The target is an ABM domain-containing protein from Sphingobacterium.

Target sequence: MDKTVKAYLQITLRINAADKGAASSVYDKFQASFLDQIKGAISAELLIGEEYIQLLHGFETAEDAKAFLSTELYNNSVLVALKPLILDNPEIRIFNVA

Starting nanobody binder, numbered sequentially along the chain: QVQLVESGGGLVQPGGSLRLSCAASGFTLSDTLVFSMGWFRQAPGQGLEAVAAIYGRSGSTYYADSVKGRFTISRDNSKNTLYLQMNSLRAEDTAVYYCAALVERPDSPGTFKVYWGQGTLVTVSS

Co-folded model of the target and the binder:
Amino acid sequence: MDKTVKAYLQITLRINAADKGAASSVYDKFQASFLDQIKGAISAELLIGEEYIQLLHGFETAEDAKAFLSTELYNNSVLVALKPLILDNPEIRIFNVA
Amino acid sequence: QVQLVESGGGLVQPGGSLRLSCAASGFTLSDTLVFSMGWFRQAPGQGLEAVAAIYGRSGSTYYADSVKGRFTISRDNSKNTLYLQMNSLRAEDTAVYYCAALVERPDSPGTFKVYWGQGTLVTVSS
Repeated sequence: MDKTVKAYLQITLRINAADKGAASSVYDKFQASFLDQIKGAISAELLIGEEYIQLLHGFETAEDAKAFLSTELYNNSVLVALKPLILDNPEIRIFNVA
Repeated sequence: QVQLVESGGGLVQPGGSLRLSCAASGFTLSDTLVFSMGWFRQAPGQGLEAVAAIYGRSGSTYYADSVKGRFTISRDNSKNTLYLQMNSLRAEDTAVYYCAALVERPDSPGTFKVYWGQGTLVTVSS
């Protein structure tokens, strides 16, 4: 069985520095569910920058990454739980691994 | 320009029904670039809750447990409109209802944007 990441979903969020702790706490609750329940999920990381945080999710295929965007878990985590903390619409991109 | 406009909210008694509409402009709801569309709600003093969704590729639907059997999401492609039929309404359904769509951008493949409507108020009260 091939467990190699072949696609990444990148969700970039602008947040106030004061809210980074809250966003991290929300993500901690989400991360385990993502890895356990989502088809093709391989990795999940929260990247913390100066003005941004980034959800970086690795998948077996790009199609699995796209399918995740149509799930209740995505809606409840990104569109619901994180929305009060973010300043702009999320930046959402899918990348294939070369 | 992309726009979603909700309508159909109002005051209704418990046990009543309402149908919400979300008219889309600037894109076609049946487009293969539309990955999902759905309804969310926010009650006074509460957080946002996902209510129902249609996934554009499969056409499959999903409902929150709190609304299963009472609410039906649907799409009329000829009118470019998403609907939420709400039956057997309860006081706990009182909220501002928003429609939203996740759309892949045609000018930047692999990039997605969430579009939100402005909301329509539903009040369920005796």

All structures and binding outcomes here are computed predictions, with no experimental measurements behind them.

## Variant 1

What does F112N in the binder's CDR3 do?

Predicted affinity decreases sharply, so the starting design remains the baseline. F112 rests against target L69, I92 and I94, with a backbone hydrogen bond to I92. Small, polar asparagine probably cannot cover this hydrophobic patch, and no reliable complex emerges.

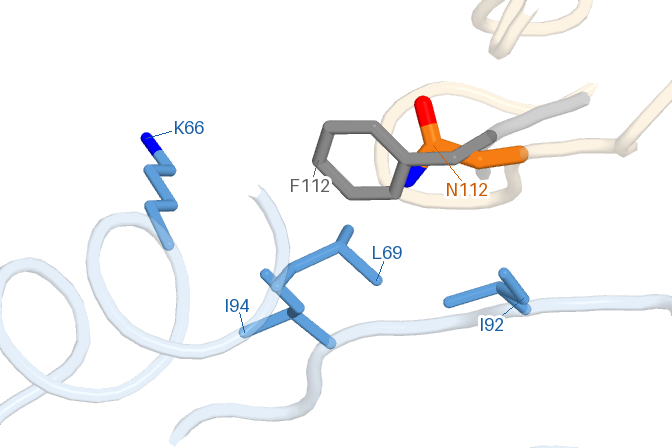
Binder F112N, old side chain gray and new orange, with target K66, L69, I92 and I94 in blue. In every panel, a dashed line is a polar contact in that particular model; the discussion ignores those that don't recur across predictions.

## Variant 2

How do G110L and F112L fare together in CDR3?

The pair is predicted to be very damaging and is dropped. Binder G110 normally pairs backbones with target I94, but this variant's placement is uncertain. Leucine might crowd that pairing at 110, replace the ring poorly at 112, or both.

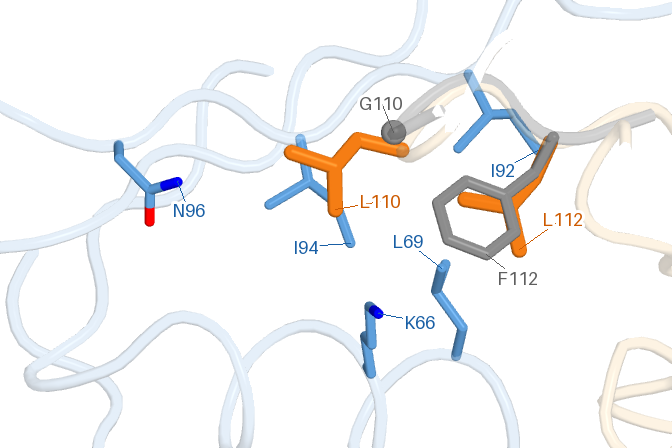
Binder G110L and F112L with target L69, I92, I94 and N96.

## Variant 3

What follows from Y55F and S58V in CDR2?

Predicted binding is improved, making this the baseline. Binder Y55 touched target S70, whereas F55 also reaches T71, E72 and N75. Losing the hydroxyl may let the ring settle differently. Binder position 58 has no lasting contact before or after, though its contribution cannot be excluded.

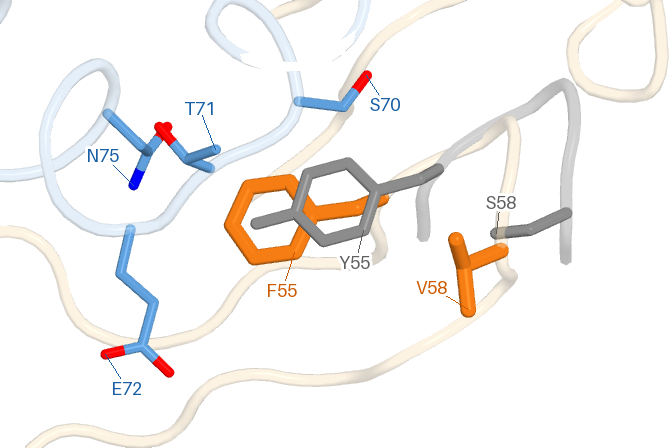
Binder Y55F and S58V with target S70, T71, E72 and N75.

## Variant 4

What happens with G110Y and V114D in CDR3?

Predicted affinity is much lower, and neither is kept. Binder V114 lies against target L79 and bonds through its backbone to N89. The variant cannot be placed reliably; charge beside that leucine or bulk replacing the glycine could be responsible.

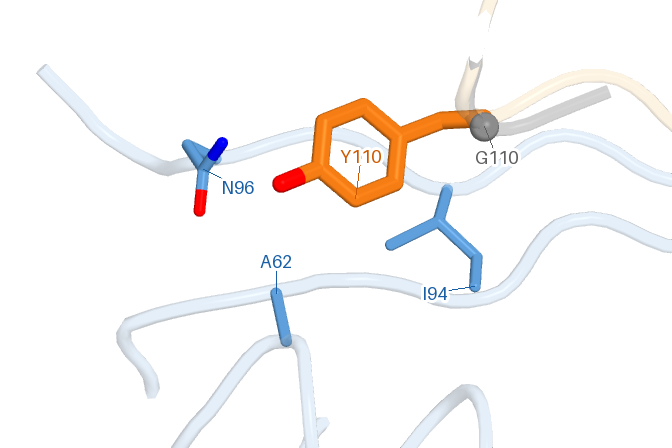
Binder G110Y with target A62, I94 and N96.

## Variant 5

How does CDR3 respond to F112Y with K113E?

This variant is predicted to bind far worse and is discarded. No dependable pose results. Binder K113 only grazed target N89, while F112 covered K66 and the hydrophobic patch. Burying a hydroxyl there may be costly, but the charge reversal could also matter.

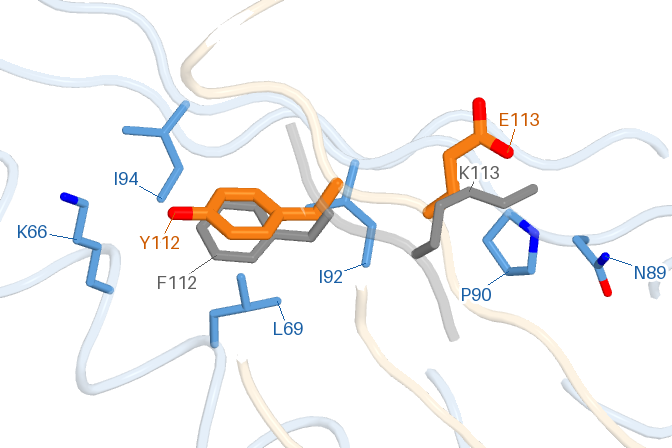
Binder F112Y and K113E with target K66, L69, N89, I92 and I94.

## Variant 6

What is the effect of F55T plus G110V?

Predicted binding is greatly reduced, so the baseline stands. Threonine removes the binder's ring from target S70 and its neighbours, while valine may hinder backbone pairing with target I94. Without a trustworthy pose, both explanations are tentative.

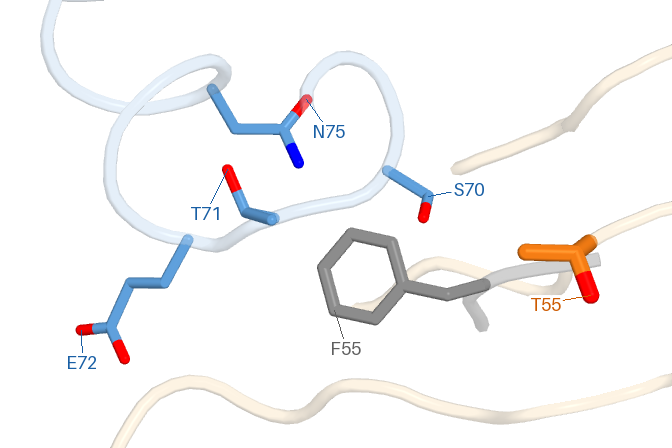
Binder F55T with target S70, T71, E72 and N75.

## Variant 7

What does V114Q do on its own?

Predicted affinity increases, and Q114 joins the baseline. It still touches target L79, adds packing against P90, and trades the backbone bond to N89 for one to P90. The longer, neutral side chain may suit this partly polar edge. Elsewhere, binder R105 gains a salt bridge to target E91, while binder F55 leaves target T71 and E72.

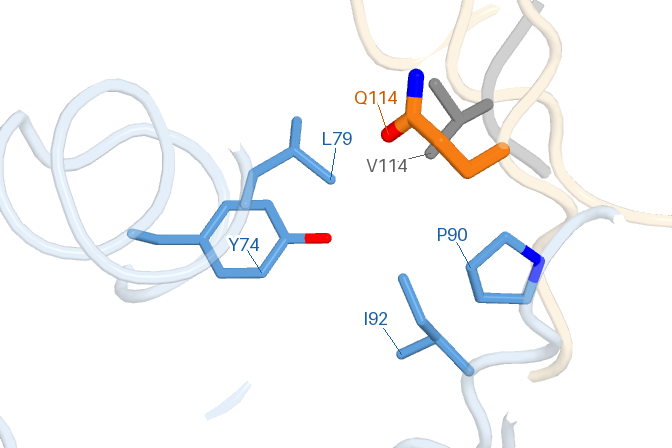
Binder V114Q with target Y74, L79, P90 and I92.

## Variant 8

How does S36T in CDR1 turn out?

Predicted affinity is lower, so serine stays. Binder S36 had no persistent contact, and threonine only brushes target L69, S70 and N75. Its extra methyl may disturb nearby rings, since binder F35 and F55 lose packing against target S70 and N75, respectively.

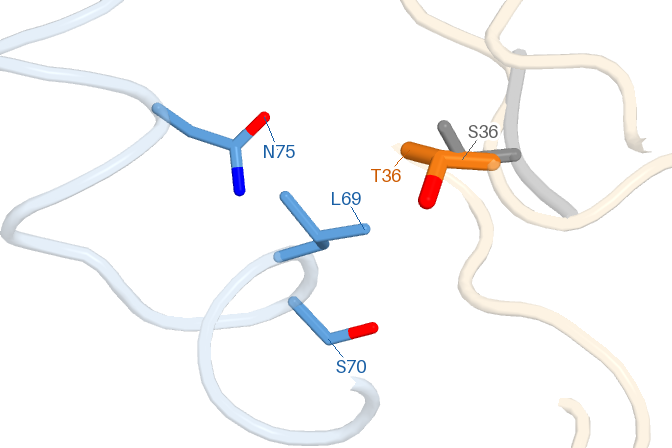
Binder S36T with target L69, S70 and N75.

## Variant 9

What comes of Q114Y?

The variant is predicted to bind worse, and glutamine remains. Tyrosine adds a hydrogen bond to target Y74 and packing against Y74 and I92, but its backbone bond moves from P90 to N89. Binder L48 and A50 also lose contacts with target V80 and N76. These losses may outweigh the local gains.

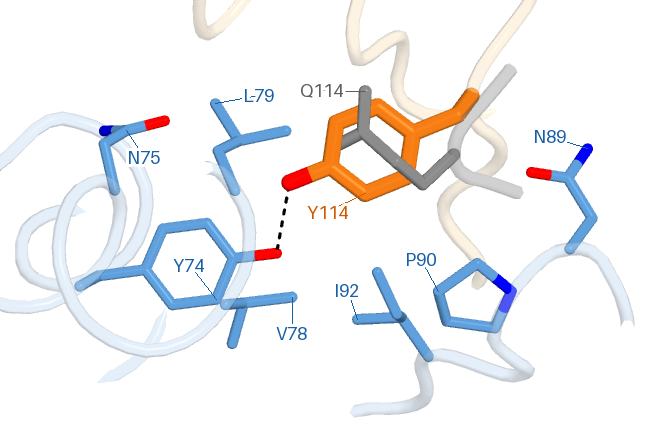
Binder Q114Y with target Y74, L79, N89, P90 and I92.

## Variant 10

How do L102I and K113W in CDR3 affect the design?

Predicted affinity decreases steeply, and both are rejected. Binder residue 102 shifts from target L69 to I92. Binder K113 had bonded to the backbone of target N89 and leaned on E91, which tryptophan merely skims. Either altered branching or lost positive charge could contribute.

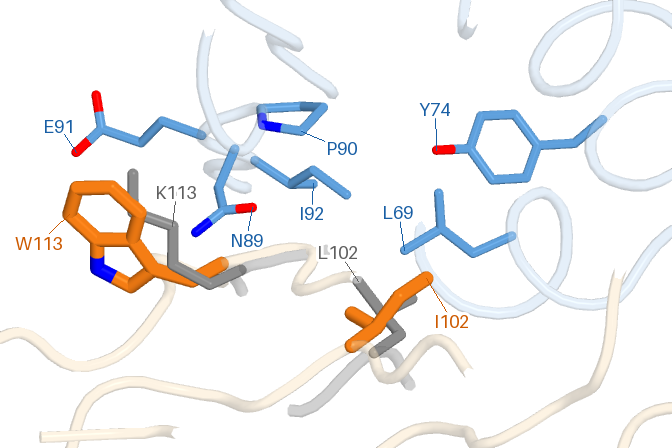
Binder L102I and K113W with target L69, N89, E91 and I92.

## Variant 11

What if F55N accompanies Q114Y?

Predicted binding is strongly reduced, leaving the baseline in place. Binder Y114 repeats its earlier contacts, while N55 keeps target S70 but loses N75. The setback exceeds that of Q114Y alone, suggesting that the ring at 55 matters.

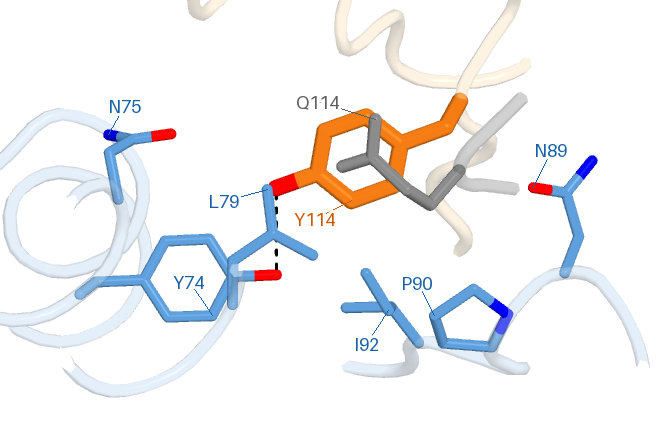
Binder Q114Y with target Y74, N75, L79, P90 and I92.

## Variant 12

Where do F55Y and K113R lead?

The pair is predicted to be advantageous and becomes the baseline. Binder Y55 adds target E72 to its S70 and N75 contacts, and binder S36 gains a hydrogen bond to target N75. Binder R113 gives up lysine's contacts, only grazing target N89. A better fit along the target helix is plausible, but neither substitution can be credited alone.

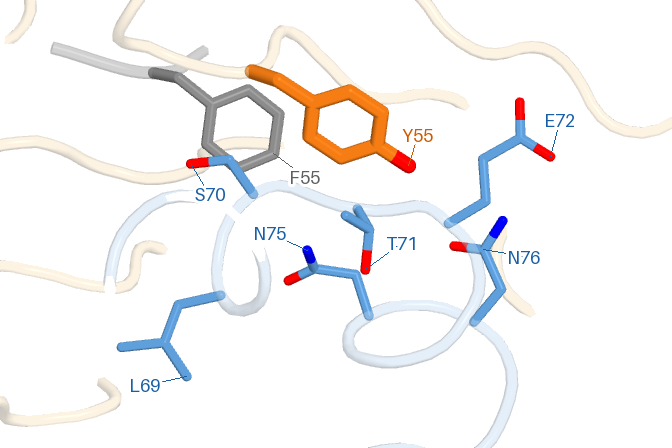
Binder F55Y with target S70, E72, N75 and N76.

## Variant 13

What results from T111M and F112R in CDR3?

Predicted affinity is far lower, and neither carries forward. No convincing arrangement is found. Binder T111 touched target I92 and R93 only lightly, so arginine's charge on the hydrophobic patch is the likelier, though unproven, cause.

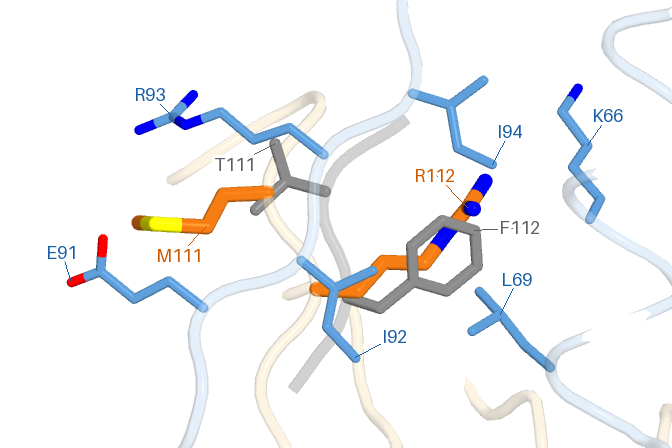
Binder T111M and F112R with target L69, I92, R93 and I94.

## Variant 14

How does Y55N with Q114Y compare with the current baseline?

It is predicted to bind much worse and is set aside. Binder Y114 again reaches target Y74 and I92, but binder N55 loses target E72 and N75. The salt bridge from binder E104 to target K66 also disappears. Asparagine seems too small to replace the ring.

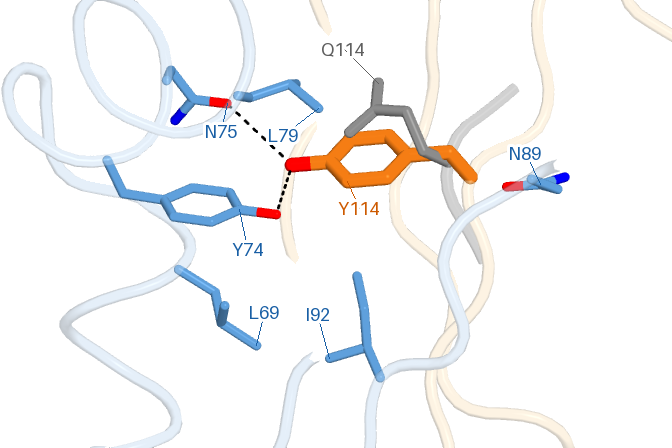
Binder Q114Y with target Y74, L79, N89 and I92.

## Variant 15

What does the single substitution F112W do?

It is predicted to be highly damaging, so phenylalanine stays. Tryptophan retains target K66, I92 and I94 and the backbone bond, but loses L69. Binder F35 and S36 also lose hydrogen bonds to target S70 and N75. The larger ring probably fits this patch poorly, despite being aromatic.

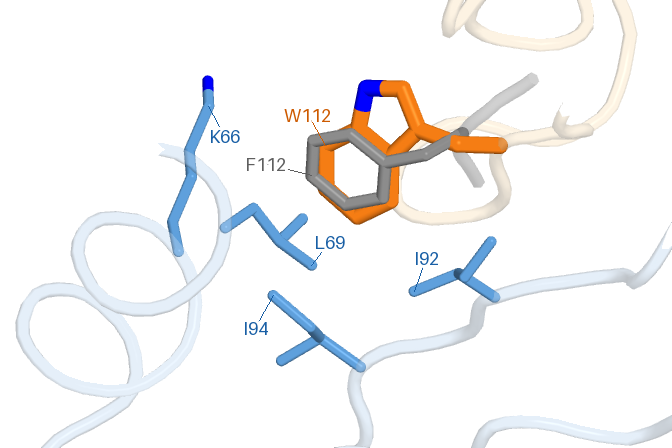
Binder F112W with target K66, L69, I92 and I94.

## Variant 16

What about F35Y in CDR1 with R57Y in CDR2?

Predicted binding is essentially unchanged, and the baseline is retained. Binder Y35 preserves packing against target K66 and the backbone bond to S70. Binder Y57 replaces a salt bridge to target E63 with a hydrogen bond and adds packing against K66 and A67. Gains and losses appear to balance.

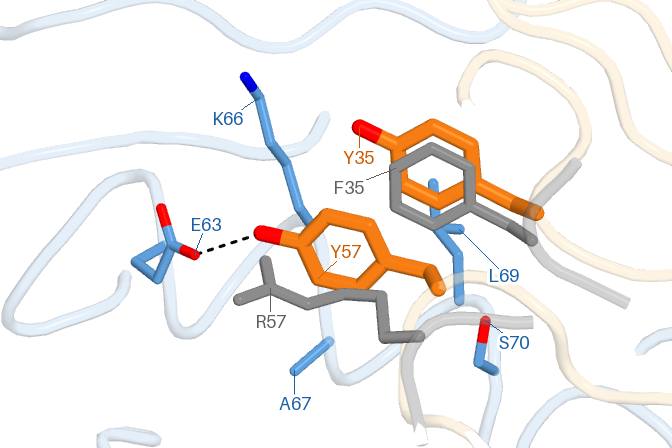
Binder F35Y and R57Y with target E63, K66, A67 and S70.

## Variant 17

How do F35D and T111M fare?

Predicted affinity decreases greatly, and neither is adopted. Aspartate removes the binder ring that lay against target K66, and an opposite charge may not replace that packing. The pose is uncertain, and methionine could share responsibility.

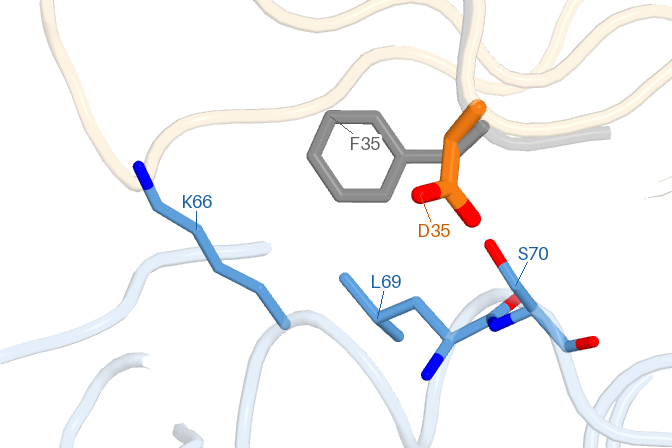
Binder F35D, overlaid on the earlier design's pose, with target K66, L69 and S70.

## What the predictions favor

Variant 12 is the best overall, with much higher predicted affinity than the start and a confidently modelled interface. Its net substitutions are S58V, K113R and V114Q.

Final sequence: QVQLVESGGGLVQPGGSLRLSCAASGFTLSDTLVFSMGWFRQAPGQGLEAVAAIYGRVGSTYYADSVKGRFTISRDNSKNTLYLQMNSLRAEDTAVYYCAALVERPDSPGTFRQYWGQGTLVTVSS

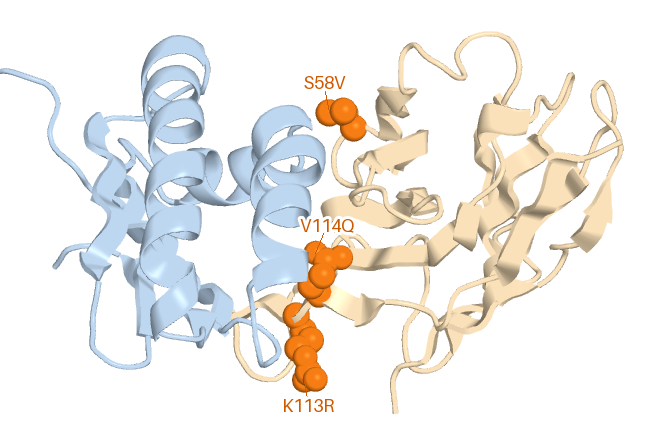
The final complex, target pale blue and binder pale orange, with side chains that differ from the start as orange spheres.

The predictions favor phenylalanine at binder 112, covering target L69, I92 and I94, with binder L102 alongside and G110 pairing backbones. They also favor an aromatic ring at binder 55 against target S70 and N75, and glutamine at binder 114 beside target L79. Binder framework residues F40, L48 and W116, never varied, supply hydrophobic contact around target L79, V80 and K83. Near target K66 and E63, binder F35 and R57 serve about as well as a pair of tyrosines.

The predictions argue against tryptophan at binder 112, tyrosine at 114 and threonine at 36. Less directly, the paired substitutions discourage other replacements of F112, bulk at 110, small polar residues at 55, and acidic residues at 35, 113 or 114.